Interviewer: The target is a YhcH/YjgK/YiaL family protein from the FCB group.

Target sequence: MENPVAKTIGTCERKRVVMIKDSVANVDLYSSVSRRLSGALSYLKTVSADMFEEETVEIEGQDVYAMHQLYETKSEEGRLYESHVTYIDVQYVLRGSEVIRVRDAGDLDVTTAYNAENDVTLYQLDDGTDVQLVSGDFVVLFPHDAHVPQLQTDRPSQVKKIVIKVRV

Starting minibinder: SDEEDLEFVMKILEKKENRQKSEKDKEKVREFKEKVKREFEEKKGSGEILTFTLRLGKREFLLVMRN

The predicted pose of the binder on its target:
């Protein structure tokens, strides 16, 4: 069965950039590459870890919005990869640390077909590239970047996370 | 397109190079740019996942590409 994420990103055999990780100190370097992505990254500099609560904030209506999340990291047991079609993820660790495992969705076995209501496809857990994020790190995950977020490094720990959805 | 993907990355890296205060760090970025360009072209069509890491002081830039 052909992976639907690969089809929705246009000519999948030509898409070469999978994922980028960078420091929030460098968000201004992205100002000229995409308006929505630049706006999302600029938002990160406005958020303080003090009085951080779970909430959703519209940056540019439904085209760019941020979700503030609080959670404890966990092991990979029982986890699945996820990917999104309508939105690019910017995932930023404000406080704490976590691992996000990333793999091309085209290399994974779908367990739950794309659901347009929540913009999610789910895939069977498998190996991948483990990307460690610490306070100040963000990743940009494109639609074909299937990922398993919120993974612990060596033990469970608290994370203050911002996930920004940037409509493609 | 391959050209758009490479241009996206090179614009970010050019700006990273320009903001470095030391010639040593500027050269580090230039070498990274050349490595990315080389691998982007040489491994076209292989299906290989390539991971590139650039460290400048305490900050890390990670790039993952599918060939």
């Amino acid at each position: 069965m052909e992976n639907p994420v690969a089809k929705t990103i246009g000519t999948c055999e030509r898409k070469r950039v999978v994922m980028i990780k960078d420091s929030v100190a460098n968000v201004d370097l992205y100002s000229s590459v995409s308006r929505r992505l630049s706006g999302a990254l600029s938002y990160l500099k406005t958020v303080s870890a003090d009085m951080f609560e779970e909430e959703t904030v519209e940056i540019e209506g439904q085209d760019v919005y941020a979700m503030h999340q609080l959670y404890e990291t966990k092991s990979e047991e029982g986890r699945l990869y996820e990917s999104h079609v309508t939105y690019i993820d910017v995932q930023y660790v404000l406080r704490g640390s976590e691992v996000i495992r990333v793999r091309d969705a085209g290399d994974l076995d779908v367990t739950t077909a794309y659901n347009a209501e929540n913009d999610v496809t789910l895939y069977q857990l498998d190996d991948g590239t483990d990307v460690q994020l610490v306070s100040g790190d963000f990743v940009v995950l494109f639609p074909h970047d299937a990922h398993v977020p919120q993974l612990q490094t060596d033990r469970p720990s608290q994370v203050k996370k911002i996930v920004i959805k940037v409509r493609v | 397109s391959d050209e758009e993907d490479l241009e996206f990355v090179m614009k970010i890296l050019e700006k990273k190079e320009n903001r470095q205060k030391s010639e040593k760090d500027k050269e580090k970025v230039r070498e990274f740019k050349e490595k990315v360009k080389r691998e982007f072209e040489e491994k076209k069509g292989s299906g290989e996942i390539l991971t590139f890491t650039l460290r400048l002081g305490k900050r890390e830039f990670l790039l993952v590409m599918r060939n």

Designer: Every structure and binding effect discussed here is predicted by computation, not measured.

Interviewer: What do L63I and V64Y do in the binder's second strand?

Designer: They give a predicted loss. Leu63 rests against target Ile20, whereas isoleucine only grazes target Met19. Val64 makes backbone hydrogen bonds with target Val18 and Met19; tyrosine reaches target Thr129 but lets go of Val18. The bulky ring may disturb the pairing between strands, though either mutation could be responsible. The starting design remains the parent sequence.

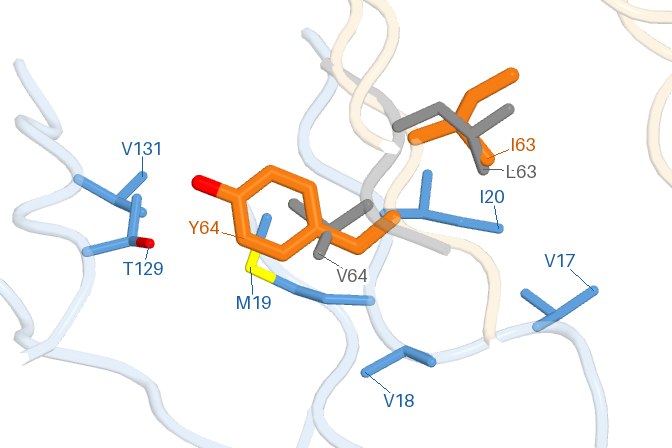
V64Y and L63I near target Val18, Met19 and Ile20, with old side chains gray, new ones orange and target residues blue. Dashes in these pictures mark polar contacts in a single prediction; the text counts only contacts that most of the models share.

Interviewer: And V64Y with D2W and D5V in the first helix?

Designer: Computed binding goes down. Tryptophan still touches target Arg16 but cannot keep Asp2's salt bridge to it, and valine only brushes the target where Asp5 lies against Arg16 and Val17. Tyr64 again loses target Val18. Removing acids beside an arginine plausibly adds to the cost.

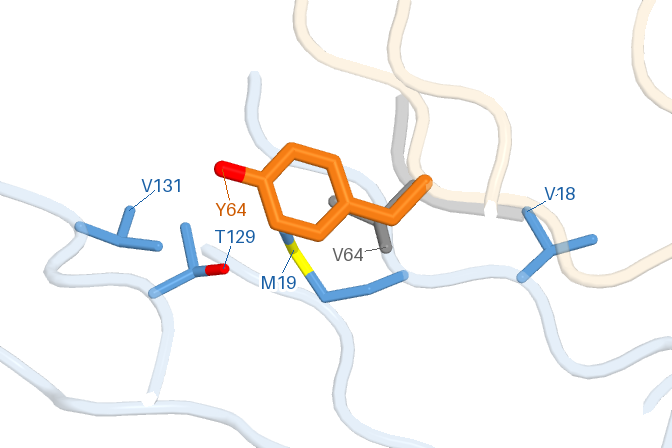
V64Y with target Val18, Met19, Thr129 and Val131.

Interviewer: How about R19K and R66E?

Designer: The pair is expected to hurt. In the first helix, Lys19 keeps the hydrogen bond to target Asn26 and adds one to the Ala25 backbone, but gives up Arg19's salt bridge to Asp28 and its contact with Leu29. Near the binder's end, Glu66 keeps its backbone bond but loses Arg66's salt bridges to target Asp104 and Asp107. Both acidic sites probably prefer arginine.

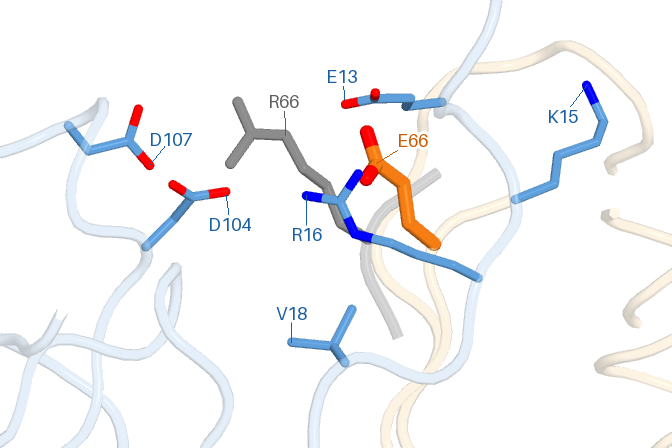
R66E with target Arg16, Asp104 and Asp107.

Interviewer: What happens with K11S, R19Q and E60R?

Designer: There is a large predicted loss. Position 11 has no steady contact before or after. Gln19 still touches target Leu29 but loses the links to Asn26 and Asp28. On the second strand, Glu60 forms a salt bridge with target Lys21, which the like-charged arginine barely meets. Binder Arg66 also loses target Asp107, so weakened charge pairing is a likely cause.

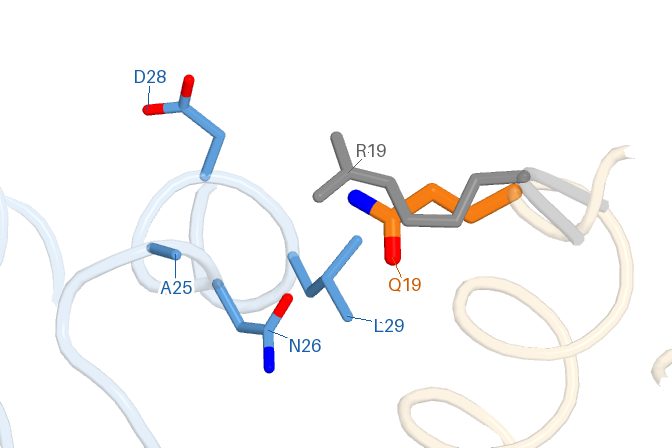
R19Q with target Ala25, Asn26, Asp28 and Leu29.

Interviewer: What about E39Q and F61L?

Designer: Computed binding falls sharply, and the mutant cannot be placed reliably on the target. In the parent sequence, Glu39 in the second helix makes no lasting contact, while Phe61 on the second strand lies against target Ile20 and Asp22. Losing that ring is the natural suspect, but I have no new contacts to judge by.

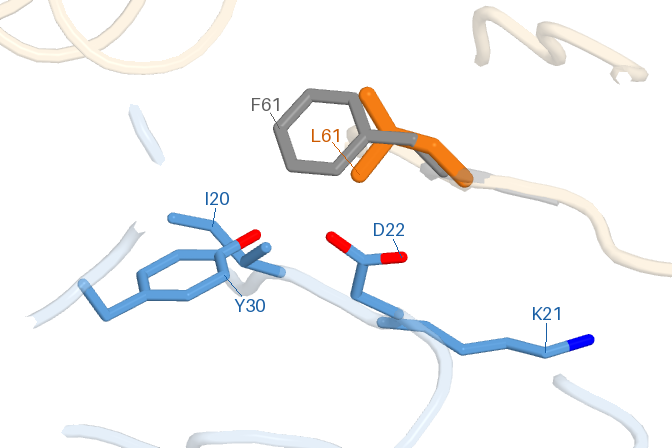
F61L with target Ile20, Lys21, Asp22 and Tyr30.

Interviewer: Suppose we combine R19Q, F61A and L62I.

Designer: That is far inferior by the score, and how it would dock is uncertain. Glutamine removes Arg19's charge, and alanine removes Phe61's ring. Isoleucine branches closer to the backbone than Leu62, which touches target Met19, Lys21 and Val131 and makes a backbone bond with Lys21. I cannot separate their effects.

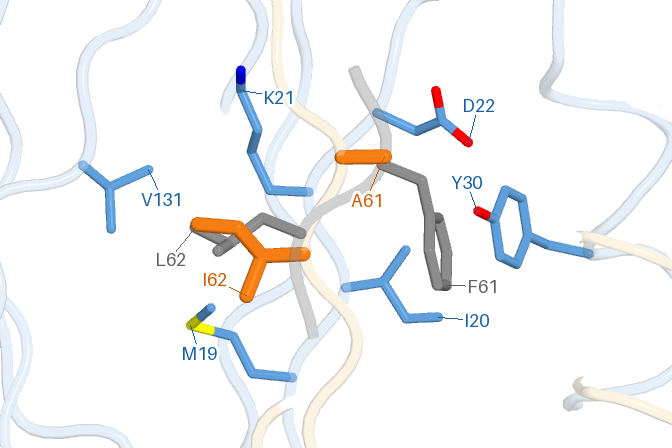
L62I and F61A with target Met19, Ile20, Lys21, Asp22 and Val131.

Interviewer: And F61L with L62Y?

Designer: This is expected to hurt badly, again with no dependable model of the complex. The mutant shrinks the side chain facing target Ile20 and enlarges the one facing Met19 and Val131. Neighbours on a strand point opposite ways, so a ring at 62 is unlikely to replace one at 61.

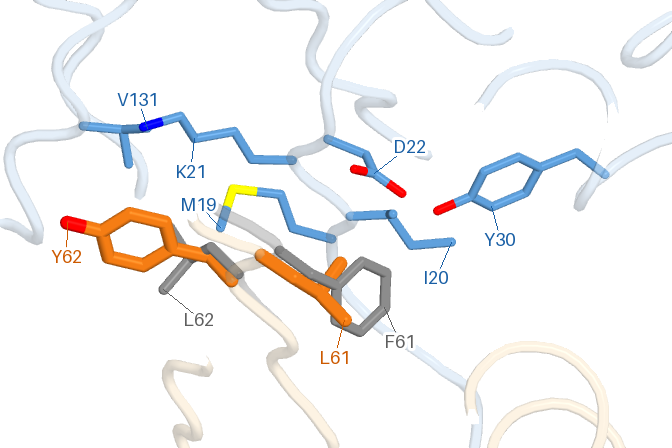
L62Y and F61L with target Met19, Ile20, Lys21 and Val131.

Interviewer: What comes of L62Q and V64M?

Designer: They bring a predicted gain. Gln62 keeps its backbone bond and contact with target Lys21, though it releases Met19 and Val131. Met64 preserves valine's backbone bonds and packing with target Val18 and Met19, and extends to Val102 and Thr129. Its flexible side chain seems to add contact without the disruption seen with tyrosine, although glutamine may contribute too. This becomes the parent sequence.

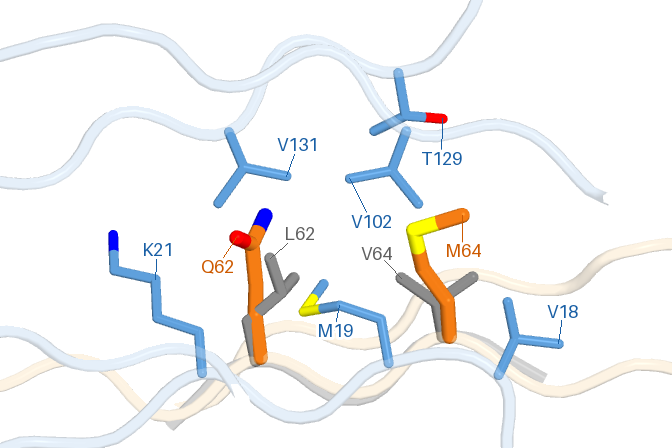
V64M and L62Q with target Val18, Met19, Lys21, Val102 and Thr129.

Interviewer: On that parent sequence, what do F8M and F61L do?

Designer: Computed binding drops. Phe8 in the first helix touches target Ile20 and Val33; methionine keeps Val33 and trades Ile20 for Val17. Leu61 keeps target Asp22 but also leaves Ile20. Binder Leu63 now touches Ile20, which apparently does not make up for the two rings.

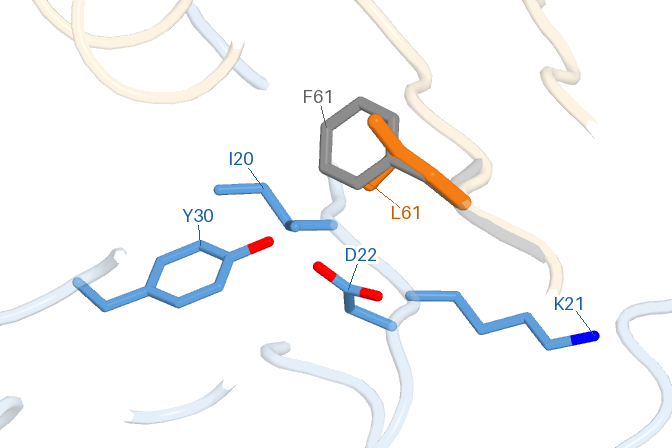
F61L beside target Ile20, Lys21, Asp22 and Tyr30.

Interviewer: Take K15D, K16R and R19E, all in the first helix.

Designer: The mutant is inferior by the score. Asp15 preserves the lysine's contact with target Leu29 and hydrogen bond to Ser32. The binder's new Arg16 keeps the salt bridge to target Asp22 and the Leu29 contact, adding Asn26. Glu19, however, loses target Asn26 and Asp28. Putting an acid near Asp28 is the likeliest problem.

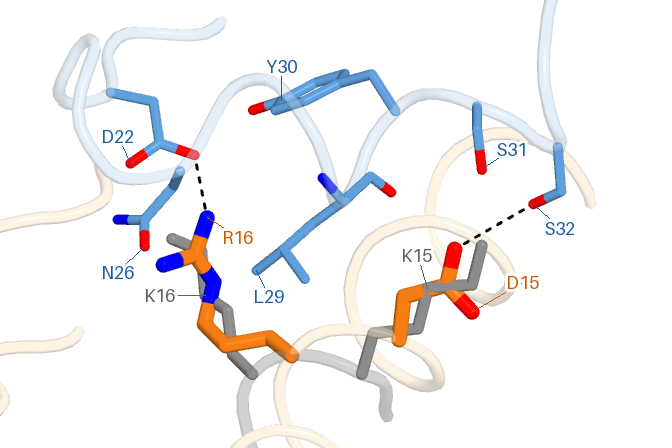
K16R and K15D with target Asp22, Asn26, Leu29 and Ser32.

Interviewer: How does K37E fare with F61L?

Designer: It gives a predicted loss. Position 37, in the second helix, has no steady contact with either charge. Leu61 again misses target Ile20, and binder Met64 slips off target Val18. That points toward the missing ring, though K37E could affect the binder's own fold.

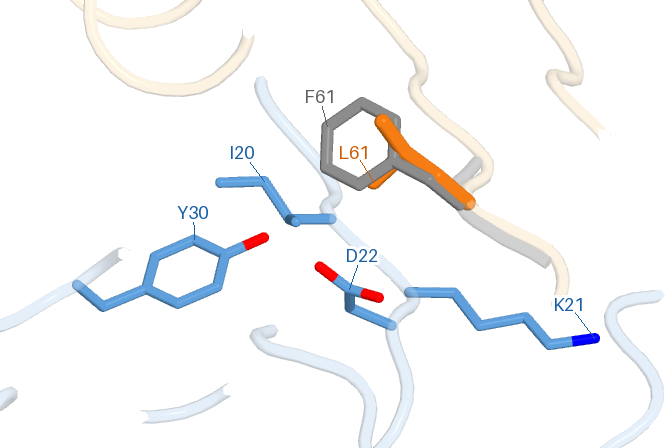
F61L and neighbouring target residues Ile20, Lys21, Asp22 and Tyr30.

Interviewer: And R59K with F61L?

Designer: These are expected to hurt. On the second strand, Lys59 sits against target Ser23 and Ala25 just as arginine does, while Leu61 holds Asp22 without Ile20. With position 59 so little changed, I infer that leucine fills the phenylalanine's space poorly.

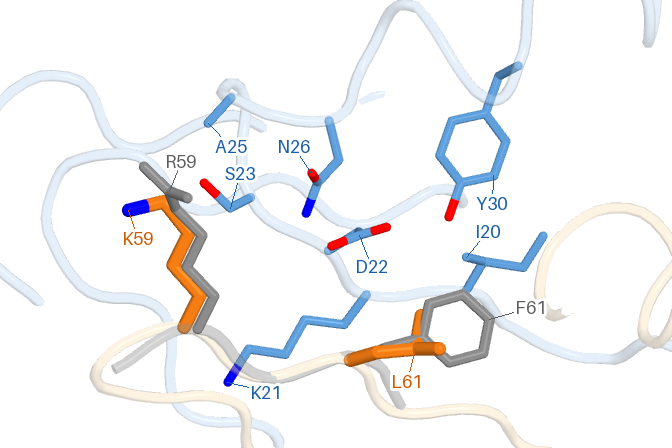
F61L and R59K with target Ile20, Asp22, Ser23 and Ala25.

Interviewer: What about V9E, R19K and E60Q?

Designer: Computed binding goes down steeply, and no trustworthy placement emerges. Val9 in the first helix only skims target Val17, and glutamate puts a charge there. The other mutations alter Arg19, the partner of target Asp28, and neutralize Glu60, the partner of target Lys21. Weaker charge pairing is plausible, but I cannot confirm it.

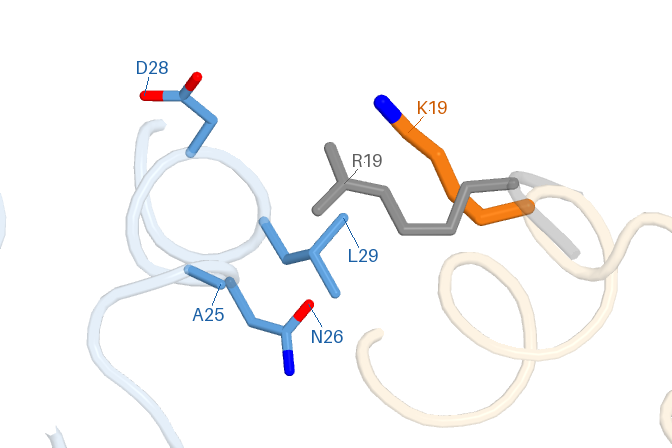
R19K with target Ala25, Asn26, Asp28 and Leu29.

Interviewer: What is the effect of F8M with G57N?

Designer: It is a large predicted loss, with the binder's position left uncertain. Methionine replaces the ring that meets target Ile20 and Val33. Gly57 lies in a loop with no stable target contact. Glycine allows unusual backbone angles, so replacing it might strain that loop, but the contacts do not explain this result.

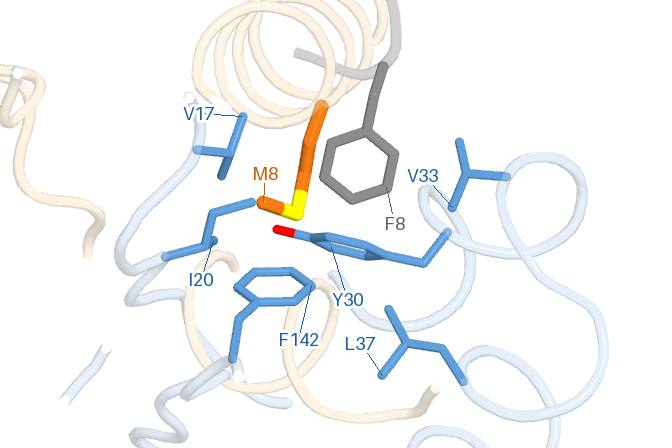
F8M, laid onto the earlier design's pose, with target Val17, Ile20, Val33 and Phe142.

Interviewer: And T51V with R59A?

Designer: Computed binding is essentially unchanged, so the parent sequence stays. Thr51 in the first strand barely reaches target Thr129, and valine makes no steady contact. Ala59 gives up the arginine's packing on target Ser23 and Ala25, only brushing Ser23 and Asn26. Neither original side chain appears essential.

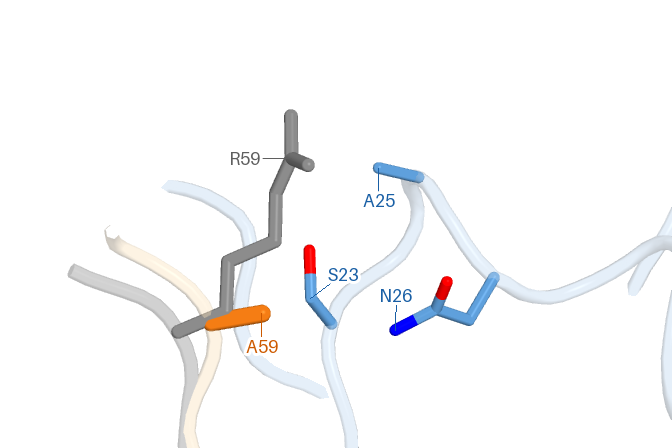
R59A with target Ser23, Ala25 and Asn26.

Interviewer: What do F8M, K11N and K28E do together?

Designer: The mutant is superior by the score and becomes the parent sequence. Met8 keeps target Val33 and exchanges Ile20 for Phe142. Lys11 has been resting on target Val33; asparagine instead hydrogen-bonds to Ser32. Position 28, in the second helix, has no steady contact either way. Binder Asp5 also shifts from target Arg16 and Val17 to Val18 and a salt bridge with Arg14. The new polar links may help, but F8M also appears in losing mutants, and no single mutation can take the credit.

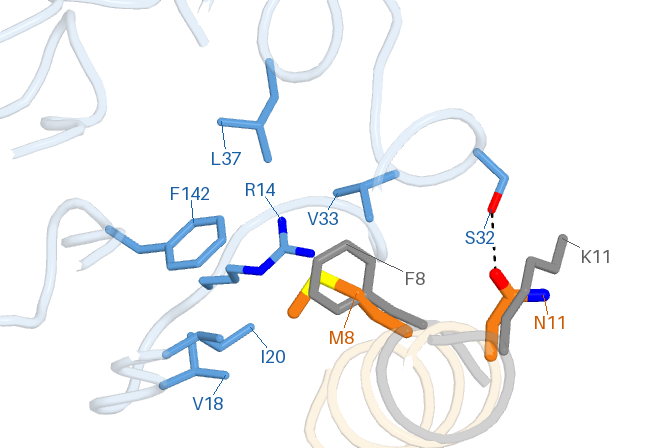
F8M and K11N with target Arg14, Ile20, Ser32, Val33 and Phe142.

Interviewer: How about K16N and E60V?

Designer: That is expected to hurt. Asn16 still touches target Leu29 but loses the lysine's salt bridge to Asp22. Val60 scarcely meets target Lys21, the glutamate's former partner. Binder Met8 also leaves target Phe142. The adjacent, opposite charges of Lys21 and Asp22 probably each benefit from a partner.

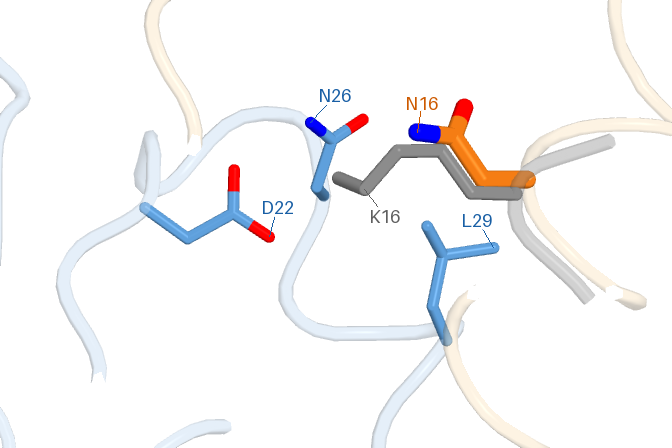
K16N with target Asp22, Asn26 and Leu29.

Interviewer: And E14K with F61L?

Designer: Computed binding goes down a long way. Position 14, in the first helix, makes no steady contact as either residue. Leu61 again loses target Ile20, while binder Met8 loses target Phe142 and Asp5 loses Arg14 and Val18. The missing ring may unsettle the helix's seating, though the charge reversal could matter too.

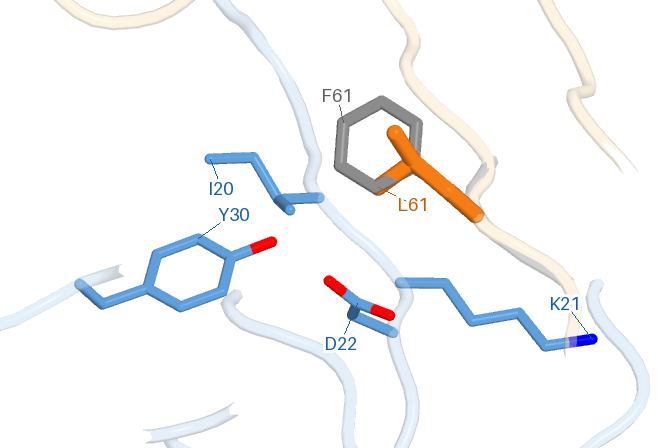
F61L among target Ile20, Lys21, Asp22 and Tyr30.

Interviewer: Which design is best overall?

Designer: The one carrying F8M, K11N, K28E, L62Q and V64M. It is far superior to the start by the score, and its predicted interface is confident.

Final sequence: SDEEDLEMVMNILEKKENRQKSEKDKEEVREFKEKVKREFEEKKGSGEILTFTLRLGKREFQLMMRN

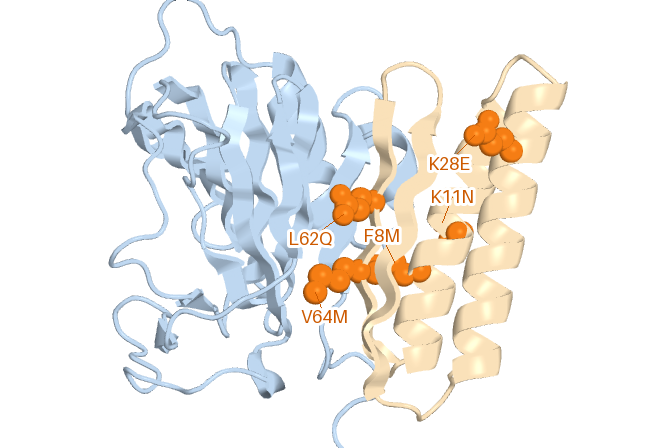
The whole final complex, with the target pale blue, the binder pale orange and side chains that differ from the start as orange spheres.

Interviewer: What does this target want from a binder?

Designer: The predictions favor a strand paired with the target from Val17 to Lys21, with a helix alongside. On the strand, they favor aromatic Phe61 against target Ile20, Gln62 bonding through its backbone to Lys21, and flexible Met64 reaching Val102 and Thr129. On the helix, nonpolar Met8 and Ile12 cover target Val33, reaching Phe142 and Tyr30 respectively, while polar Asn11 and Lys15 bond to Ser32.

They also favor matched charges around that core: binder Asp2 with target Arg16, Asp5 with Arg14, Lys16 with Asp22, Arg19 with Asp28, Glu60 with Lys21, and Arg66 with Asp104 and Asp107. Position 59 looks tolerant.

Since the mutations all come in groups, these preferences are inferences. The predictions argue against tyrosine at 64, replacing Arg19, and removing or reversing paired charges. Above all they discourage shrinking Phe61, because every mutant that does so shows a predicted loss.